Client: The target is the YlxR domain-containing protein from Bowdeniella nasicola.

Target sequence: MSDVVHVPERTCVGCRTRAPRDQLIRFVLREGRACYDPQAAASGRGAWLHPDETCRQAALRNRGMSRAFRTQVLAIDEITQ

Starting nanobody, numbered sequentially: DVQLVESGGGLVHPGGSLRLSCAASGRTSSIGTVGWFRQAPGKDREFVAAIVVLPGTTYYADSVQGRFTISRDNDKNSVYLQMNSLKPEDTAVYYCAARSTIFVSRKDRAYEYWGRGTQVTVSS

Backbone model:
């Protein structure tokens, strides 16, 4: 029996499927925007998203960030600065 | 202002391995994602793999999943594509491409910077 490498799973707010955390990128809420958290270390509630255009667009259309943060989210950051 | 140079292509027998390199220069701090595309003669350029520069999240086309591995080194100026279990249908020119955004696209037109390509030929 081989050892199982355990990677925590999170739900992508775009496609709404579970995935290993290392396949997703993290956002935190700042001033009404989902701000990219590249080191997954920023304080507060996190939202997780596949880093592809399909899941980004799905999250915008289905208000996935607003659901995840339990408040209105106006934008998703696309660059680190 | 960003330049990408591919290397590591060549001729290999089926089942063999190659490692491609993509060296970036210029304003490399502006790069959010790096991807590999390939184009076989007479076919459209297709997505192969991508990496989000931070935190290093990877994404693969179904046709290469489990055989190819994209990675990035510590200096953050080079991205690699390790290609194992190569098949004749992997024969193509392989291109490195980069975007400023943190979101991968499977569409080549979404990428801002491109290398000139490196030939990979898998032949028995």
């Amino acid at each position: 029996m081989s050892d199982v490498v355990h990677v925590p799973e999170r739900t992508c707010v775009g496609c709404r499927t579970r995935a290993p955390r290392d396949q997703l990128i993290r956002f935190v809420l700042r001033e009404g925007r989902a701000c990219y958290d590249p080191q997954a270390a920023a304080s507060g509630r996190g939202a997780w998203l596949h880093p592809d255009e399909t899941c980004r667009q799905a999250a915008l259309r289905n208000r996935g960030m607003s659901r995840a943060f339990r408040t209105q989210v106006l934008a998703i950051d696309e660059i680190t600065q | 202002d960003v330049q990408l140079v591919e290397s590591g292509g060549g001729l290999v027998h089926p089942g063999g391995s190659l490692r491609l390199s993509c060296a970036a220069s210029g304003r490399t701090s502006s790069i959010g994602t790096v991807g590999w595309f390939r184009q076989a003669p007479g076919k459209d350029r297709e997505f192969v793999a991508a990496i989000v520069v931070l935190p290093g999240t990877t994404y693969y086309a179904d046709s290469v999943q489990g055989r190819f591995t994209i990675s990035r080194d510590n200096d953050k100026n080079s991205v690699y594509l390790q290609m194992n279990s190569l098949k004749p249908e992997d024969t193509a020119v392989y291109y490195c491409a980069a975007r400023s955004t943190i979101f991968v696209s499977r569409k080549d037109r979404a990428y801002e910077y491109w290398g000139r390509g490196t030939q990979v030929t898998v032949s028995s």

Consultant: Every structure and effect here is a model's prediction, with no binding measurements behind it.

Client: What does R99Y+F103V do?

Consultant: It is predicted to weaken binding greatly. In the binder's CDR3, Arg99 forms a salt bridge with target Glu53, while Phe103 nestles among target residues including Ile25, Leu49 and Pro51. The mutant has no reliable placement, so its contacts are unknown and neither substitution can be singled out.

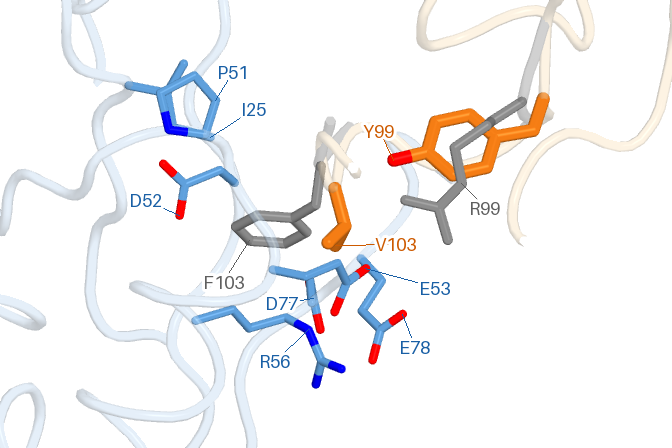
R99Y+F103V overlaid on the parent's pose near target Pro51 and Glu53, with old side chains gray, new ones orange and target residues blue. Only one of the repeated predictions is pictured each time, with dashes for its possible hydrogen bonds; the description keeps to bonds found in a majority of the models.

Client: And P55A+E112K?

Consultant: This pair is predicted to strengthen binding and becomes the parent. In CDR2, Pro55 rests against target Ile25, whereas Ala55 touches target Tyr36 and takes over binder Leu54's backbone hydrogen bond to it. Binder Thr57 gains a hydrogen bond to target Leu24's backbone. Removing proline may let the loop resettle. Position 112 in CDR3 makes no lasting contact either way, but its charge reversal could still contribute.

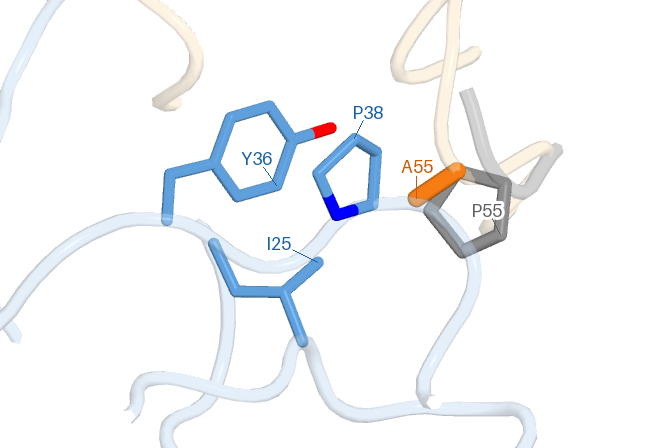
P55A beside target Ile25, Tyr36 and Pro38.

Client: How does S100A fare?

Consultant: Predicted binding is essentially unchanged. Serine and alanine at this CDR3 position both only graze target Glu78, Ile79 and Thr80, so the hydroxyl seems dispensable.

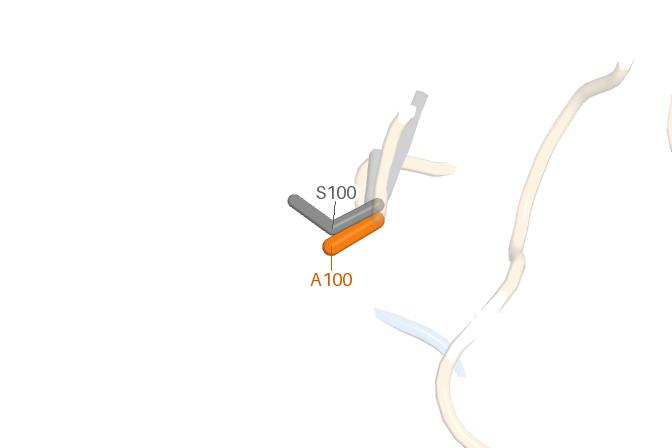
S100A, with no target residue close enough to show.

Client: What about I31L+R99W?

Consultant: The pair is predicted to leave binding much as it is. Either residue at CDR1 position 31 merely brushes target Thr80. Trp99 gives up the salt bridge, while binder Ser100 and Thr101 gain hydrogen bonds to the backbone of target Thr80 and Glu78, perhaps compensating. The parent stays.

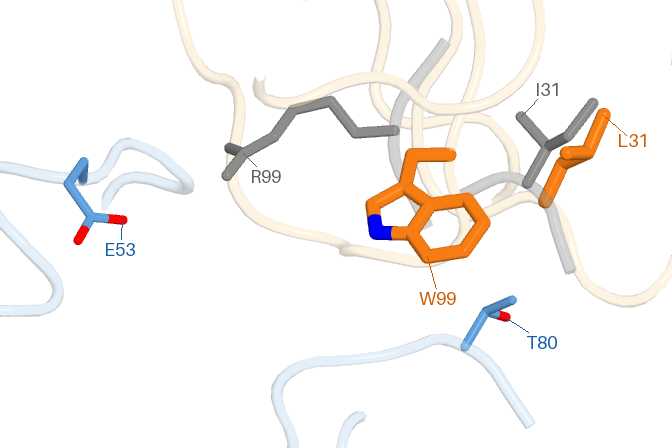
I31L+R99W with target Glu53 and Thr80.

Client: And V52N+S100H?

Consultant: Together they are predicted to weaken binding. Val52 in CDR2 leans on target Pro51, a nonpolar contact that Asn52 loses. Binder Ala55 and Thr57 also lose their hydrogen bonds to target Tyr36 and Leu24. His100 stays peripheral, so the contacts point toward CDR2, though the substitutions aren't separated.

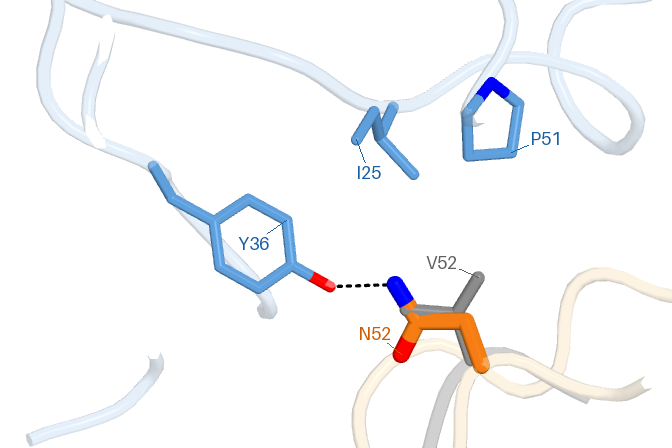
V52N near target Ile25, Tyr36 and Pro51.

Client: What happens with R99Q+F103M?

Consultant: This mutant is predicted to weaken binding sharply. Gln99 has no stable partner. Met103 keeps most of phenylalanine's neighbors, but binder Ile102 and Val104 lose backbone hydrogen bonds to target Glu78 and Glu53. A flexible methionine may brace the loop less well than a ring, although Gln99 could share the blame.

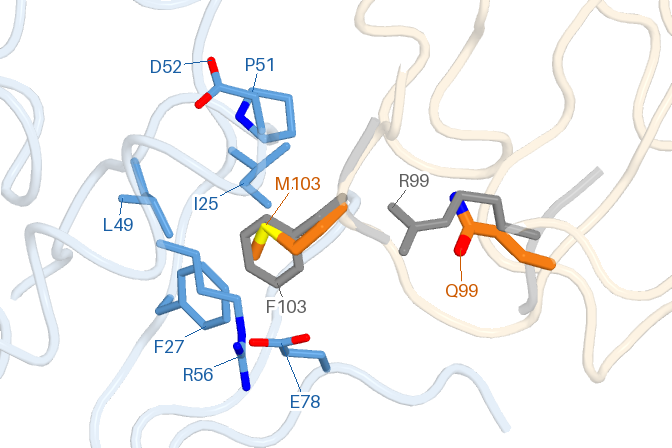
R99Q+F103M with target Leu49, Pro51, Arg56 and Glu78.

Client: What does G32T do?

Consultant: It is predicted to weaken binding. Both residues at this CDR1 position hardly reach target Thr80, but CDR2 loses Leu54's contact with that residue and Thr57's hydrogen bond to target Leu24. A branched side chain in place of glycine may disturb the neighboring loops.

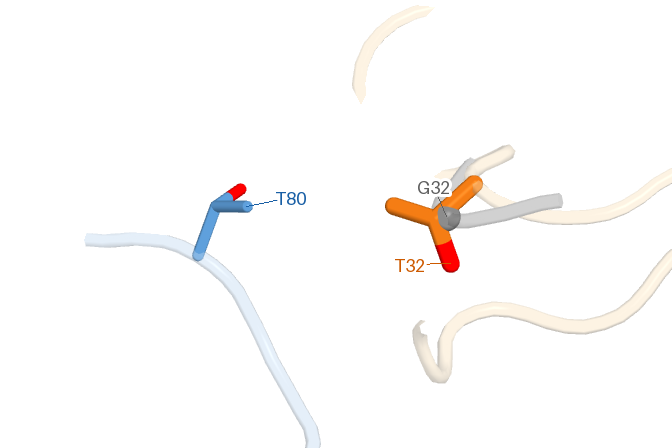
G32T near target Thr80.

Client: And R99E?

Consultant: Predicted binding holds about level, and the parent is kept. The salt bridge to target Glu53 disappears, while binder Thr101 gains a hydrogen bond to target Glu78's backbone. Since even reversing the charge is tolerated, the bridge looks optional. That suggests position 103 drives the losses in the double mutants containing it.

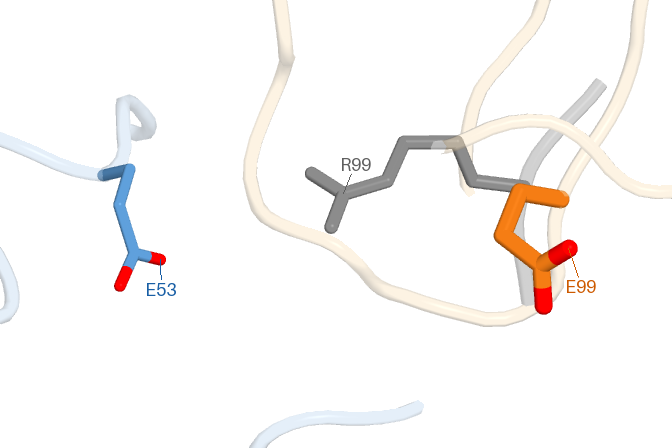
R99E near target Glu53.

Client: How about V52Q?

Consultant: Glutamine is predicted to strengthen binding, making this the new parent. It keeps valine's contact with target Pro51 and adds a hydrogen bond to target Tyr36. One carbon longer than asparagine, it apparently has the reach to do both. Binder Phe103 also gains contact with target Phe27 and Glu53, although Thr57 loses its hydrogen bond to target Leu24.

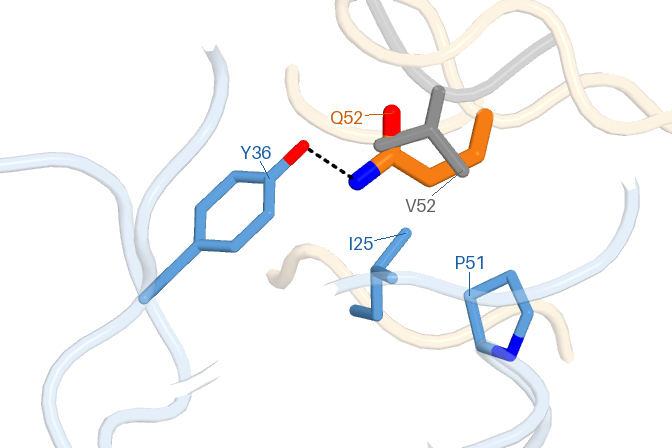
V52Q with target Ile25, Tyr36 and Pro51.

Client: What does F103R do?

Consultant: It is predicted to weaken binding severely. The parent's ring fills a pocket lined by target Phe27, Leu49, Pro51 and Ile76 and bordered by charged residues. With arginine, no dependable complex emerges, plausibly because burying a charge there is costly.

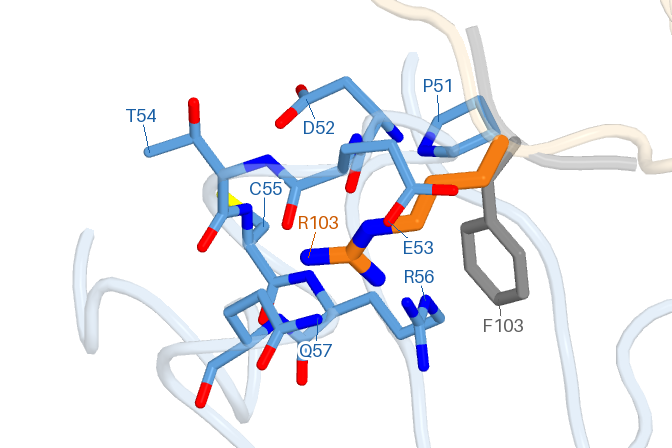
F103R overlaid on the parent's pose near target Pro51, Glu53 and Arg56.

Client: And Y59G?

Consultant: Losing this CDR2 side chain is predicted to weaken binding. Tyr59 lies against target Pro51 and Asp52 and hydrogen-bonds to the aspartate. Glycine can do neither job.

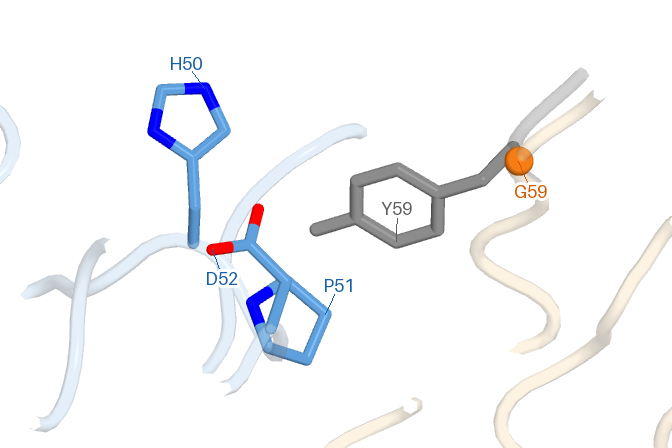
Y59G near target His50, Pro51 and Asp52.

Client: What about F103E?

Consultant: Glutamate is predicted to weaken binding drastically, leaving the binder's placement uncertain. It would bring negative charge into the ring's greasy pocket, near target Asp52, Glu53 and Glu78. Neither charge appears to suit this site.

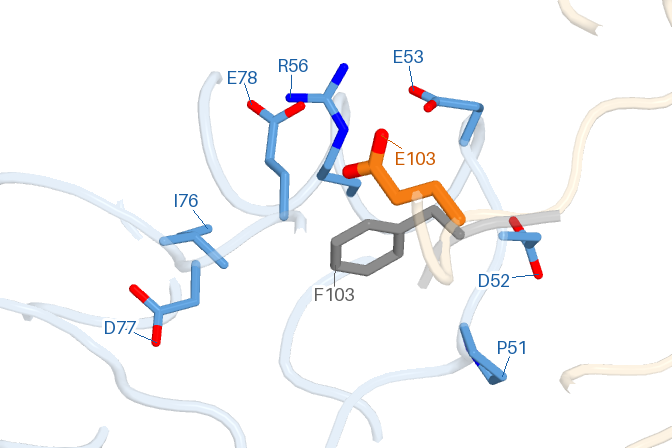
F103E overlaid on the parent's pose near target Asp52, Glu53, Arg56 and Glu78.

Client: How does L54K fare?

Consultant: It makes little difference to predicted binding and isn't retained. Lysine preserves leucine's contact with target Tyr36, probably through its hydrocarbon stem, and drops the one with target Thr80, which seems expendable.

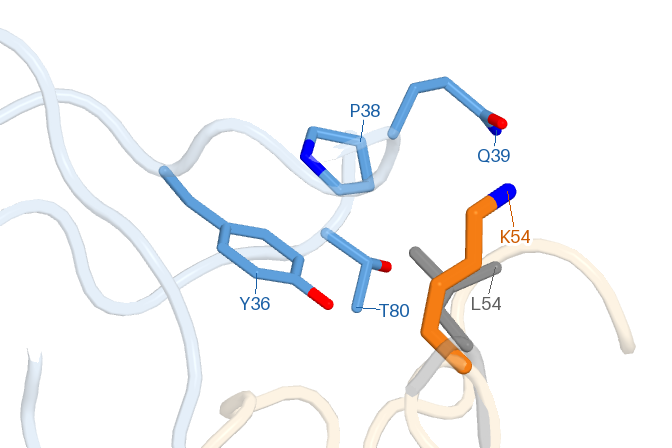
L54K near target Tyr36, Pro38 and Thr80.

Client: And Y59L?

Consultant: Leucine is predicted to weaken binding. It still touches target Asp52 but loses tyrosine's hydrogen bond and its contact with target Pro51. A new salt bridge from binder Arg106 to that aspartate apparently doesn't make up the difference.

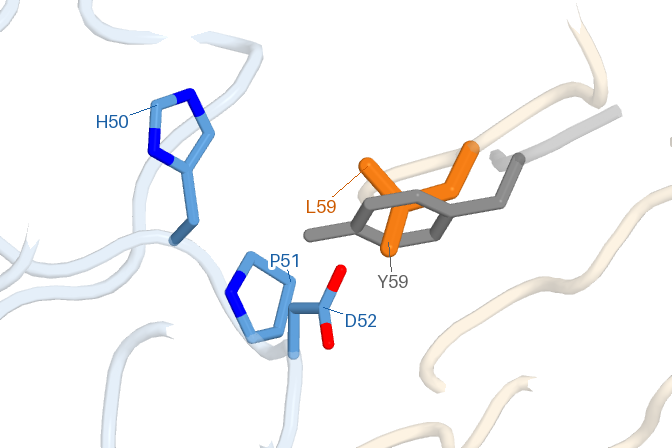
Y59L beside target His50, Pro51 and Asp52.

Client: What happens with F103H?

Consultant: This too is predicted to weaken binding greatly, with no trustworthy arrangement to inspect. Histidine is aromatic but smaller and more polar than phenylalanine, so the pocket around target Leu49 seems to need hydrophobic bulk as well as a ring.

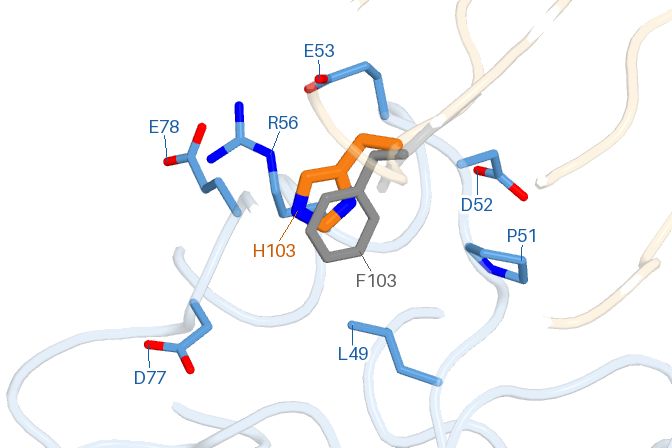
F103H overlaid on the parent's pose near target Leu49, Pro51 and Arg56.

Client: And T57I?

Consultant: Isoleucine is predicted to strengthen binding and is kept. It retains threonine's contacts with target Gln23 and Pro51 and extends to target Asp22 and Leu24. With the hydrogen bond to that leucine already absent from the parent, trading the hydroxyl for more nonpolar surface probably costs little.

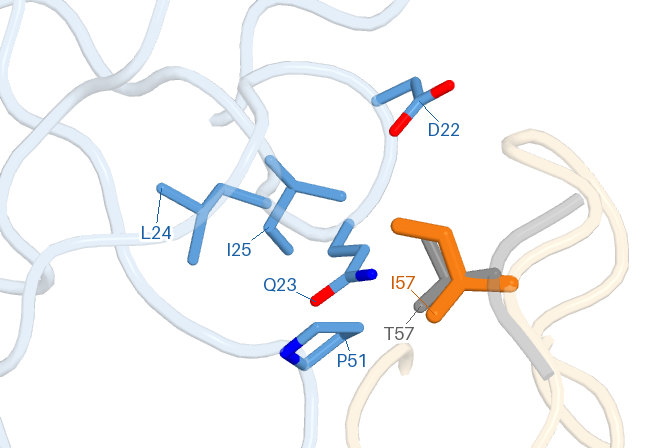
T57I with target Asp22, Gln23, Leu24 and Pro51.

Client: Which design comes out best?

Consultant: That one, carrying V52Q+P55A+T57I+E112K. It is predicted to bind far more strongly than the starting nanobody, with a confidently modelled interface.

Its sequence: DVQLVESGGGLVHPGGSLRLSCAASGRTSSIGTVGWFRQAPGKDREFVAAIQVLAGITYYADSVQGRFTISRDNDKNSVYLQMNSLKPEDTAVYYCAARSTIFVSRKDRAYKYWGRGTQVTVSS

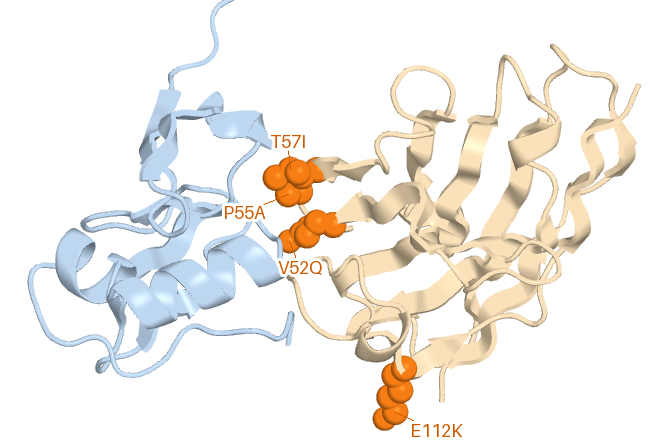
The final complex, with the target pale blue, the binder pale orange and the substituted side chains as orange spheres.

Client: So what does this target want from a binder?

Consultant: The predictions favor a CDR3 anchored by Phe103 in the pocket around target Phe27, Leu49 and Pro51. Beside it, binder Ile102 covers target Ile25, Phe27 and Tyr36, while the loop's backbone hydrogen-bonds to target Pro51, Glu53 and Glu78.

In CDR2, they favor glutamine at 52 to span target Pro51 and Tyr36, hydrophobic isoleucine at 57, and tyrosine at 59 for both its ring and its hydrogen bond to target Asp52. Ala55 and Lys112 are supported only as a pair. Binder positions 54, 99 and 100 tolerate some change.

They disfavor replacing Phe103, especially with charged or polar residues, trimming Tyr59, and swapping Gly32 for threonine.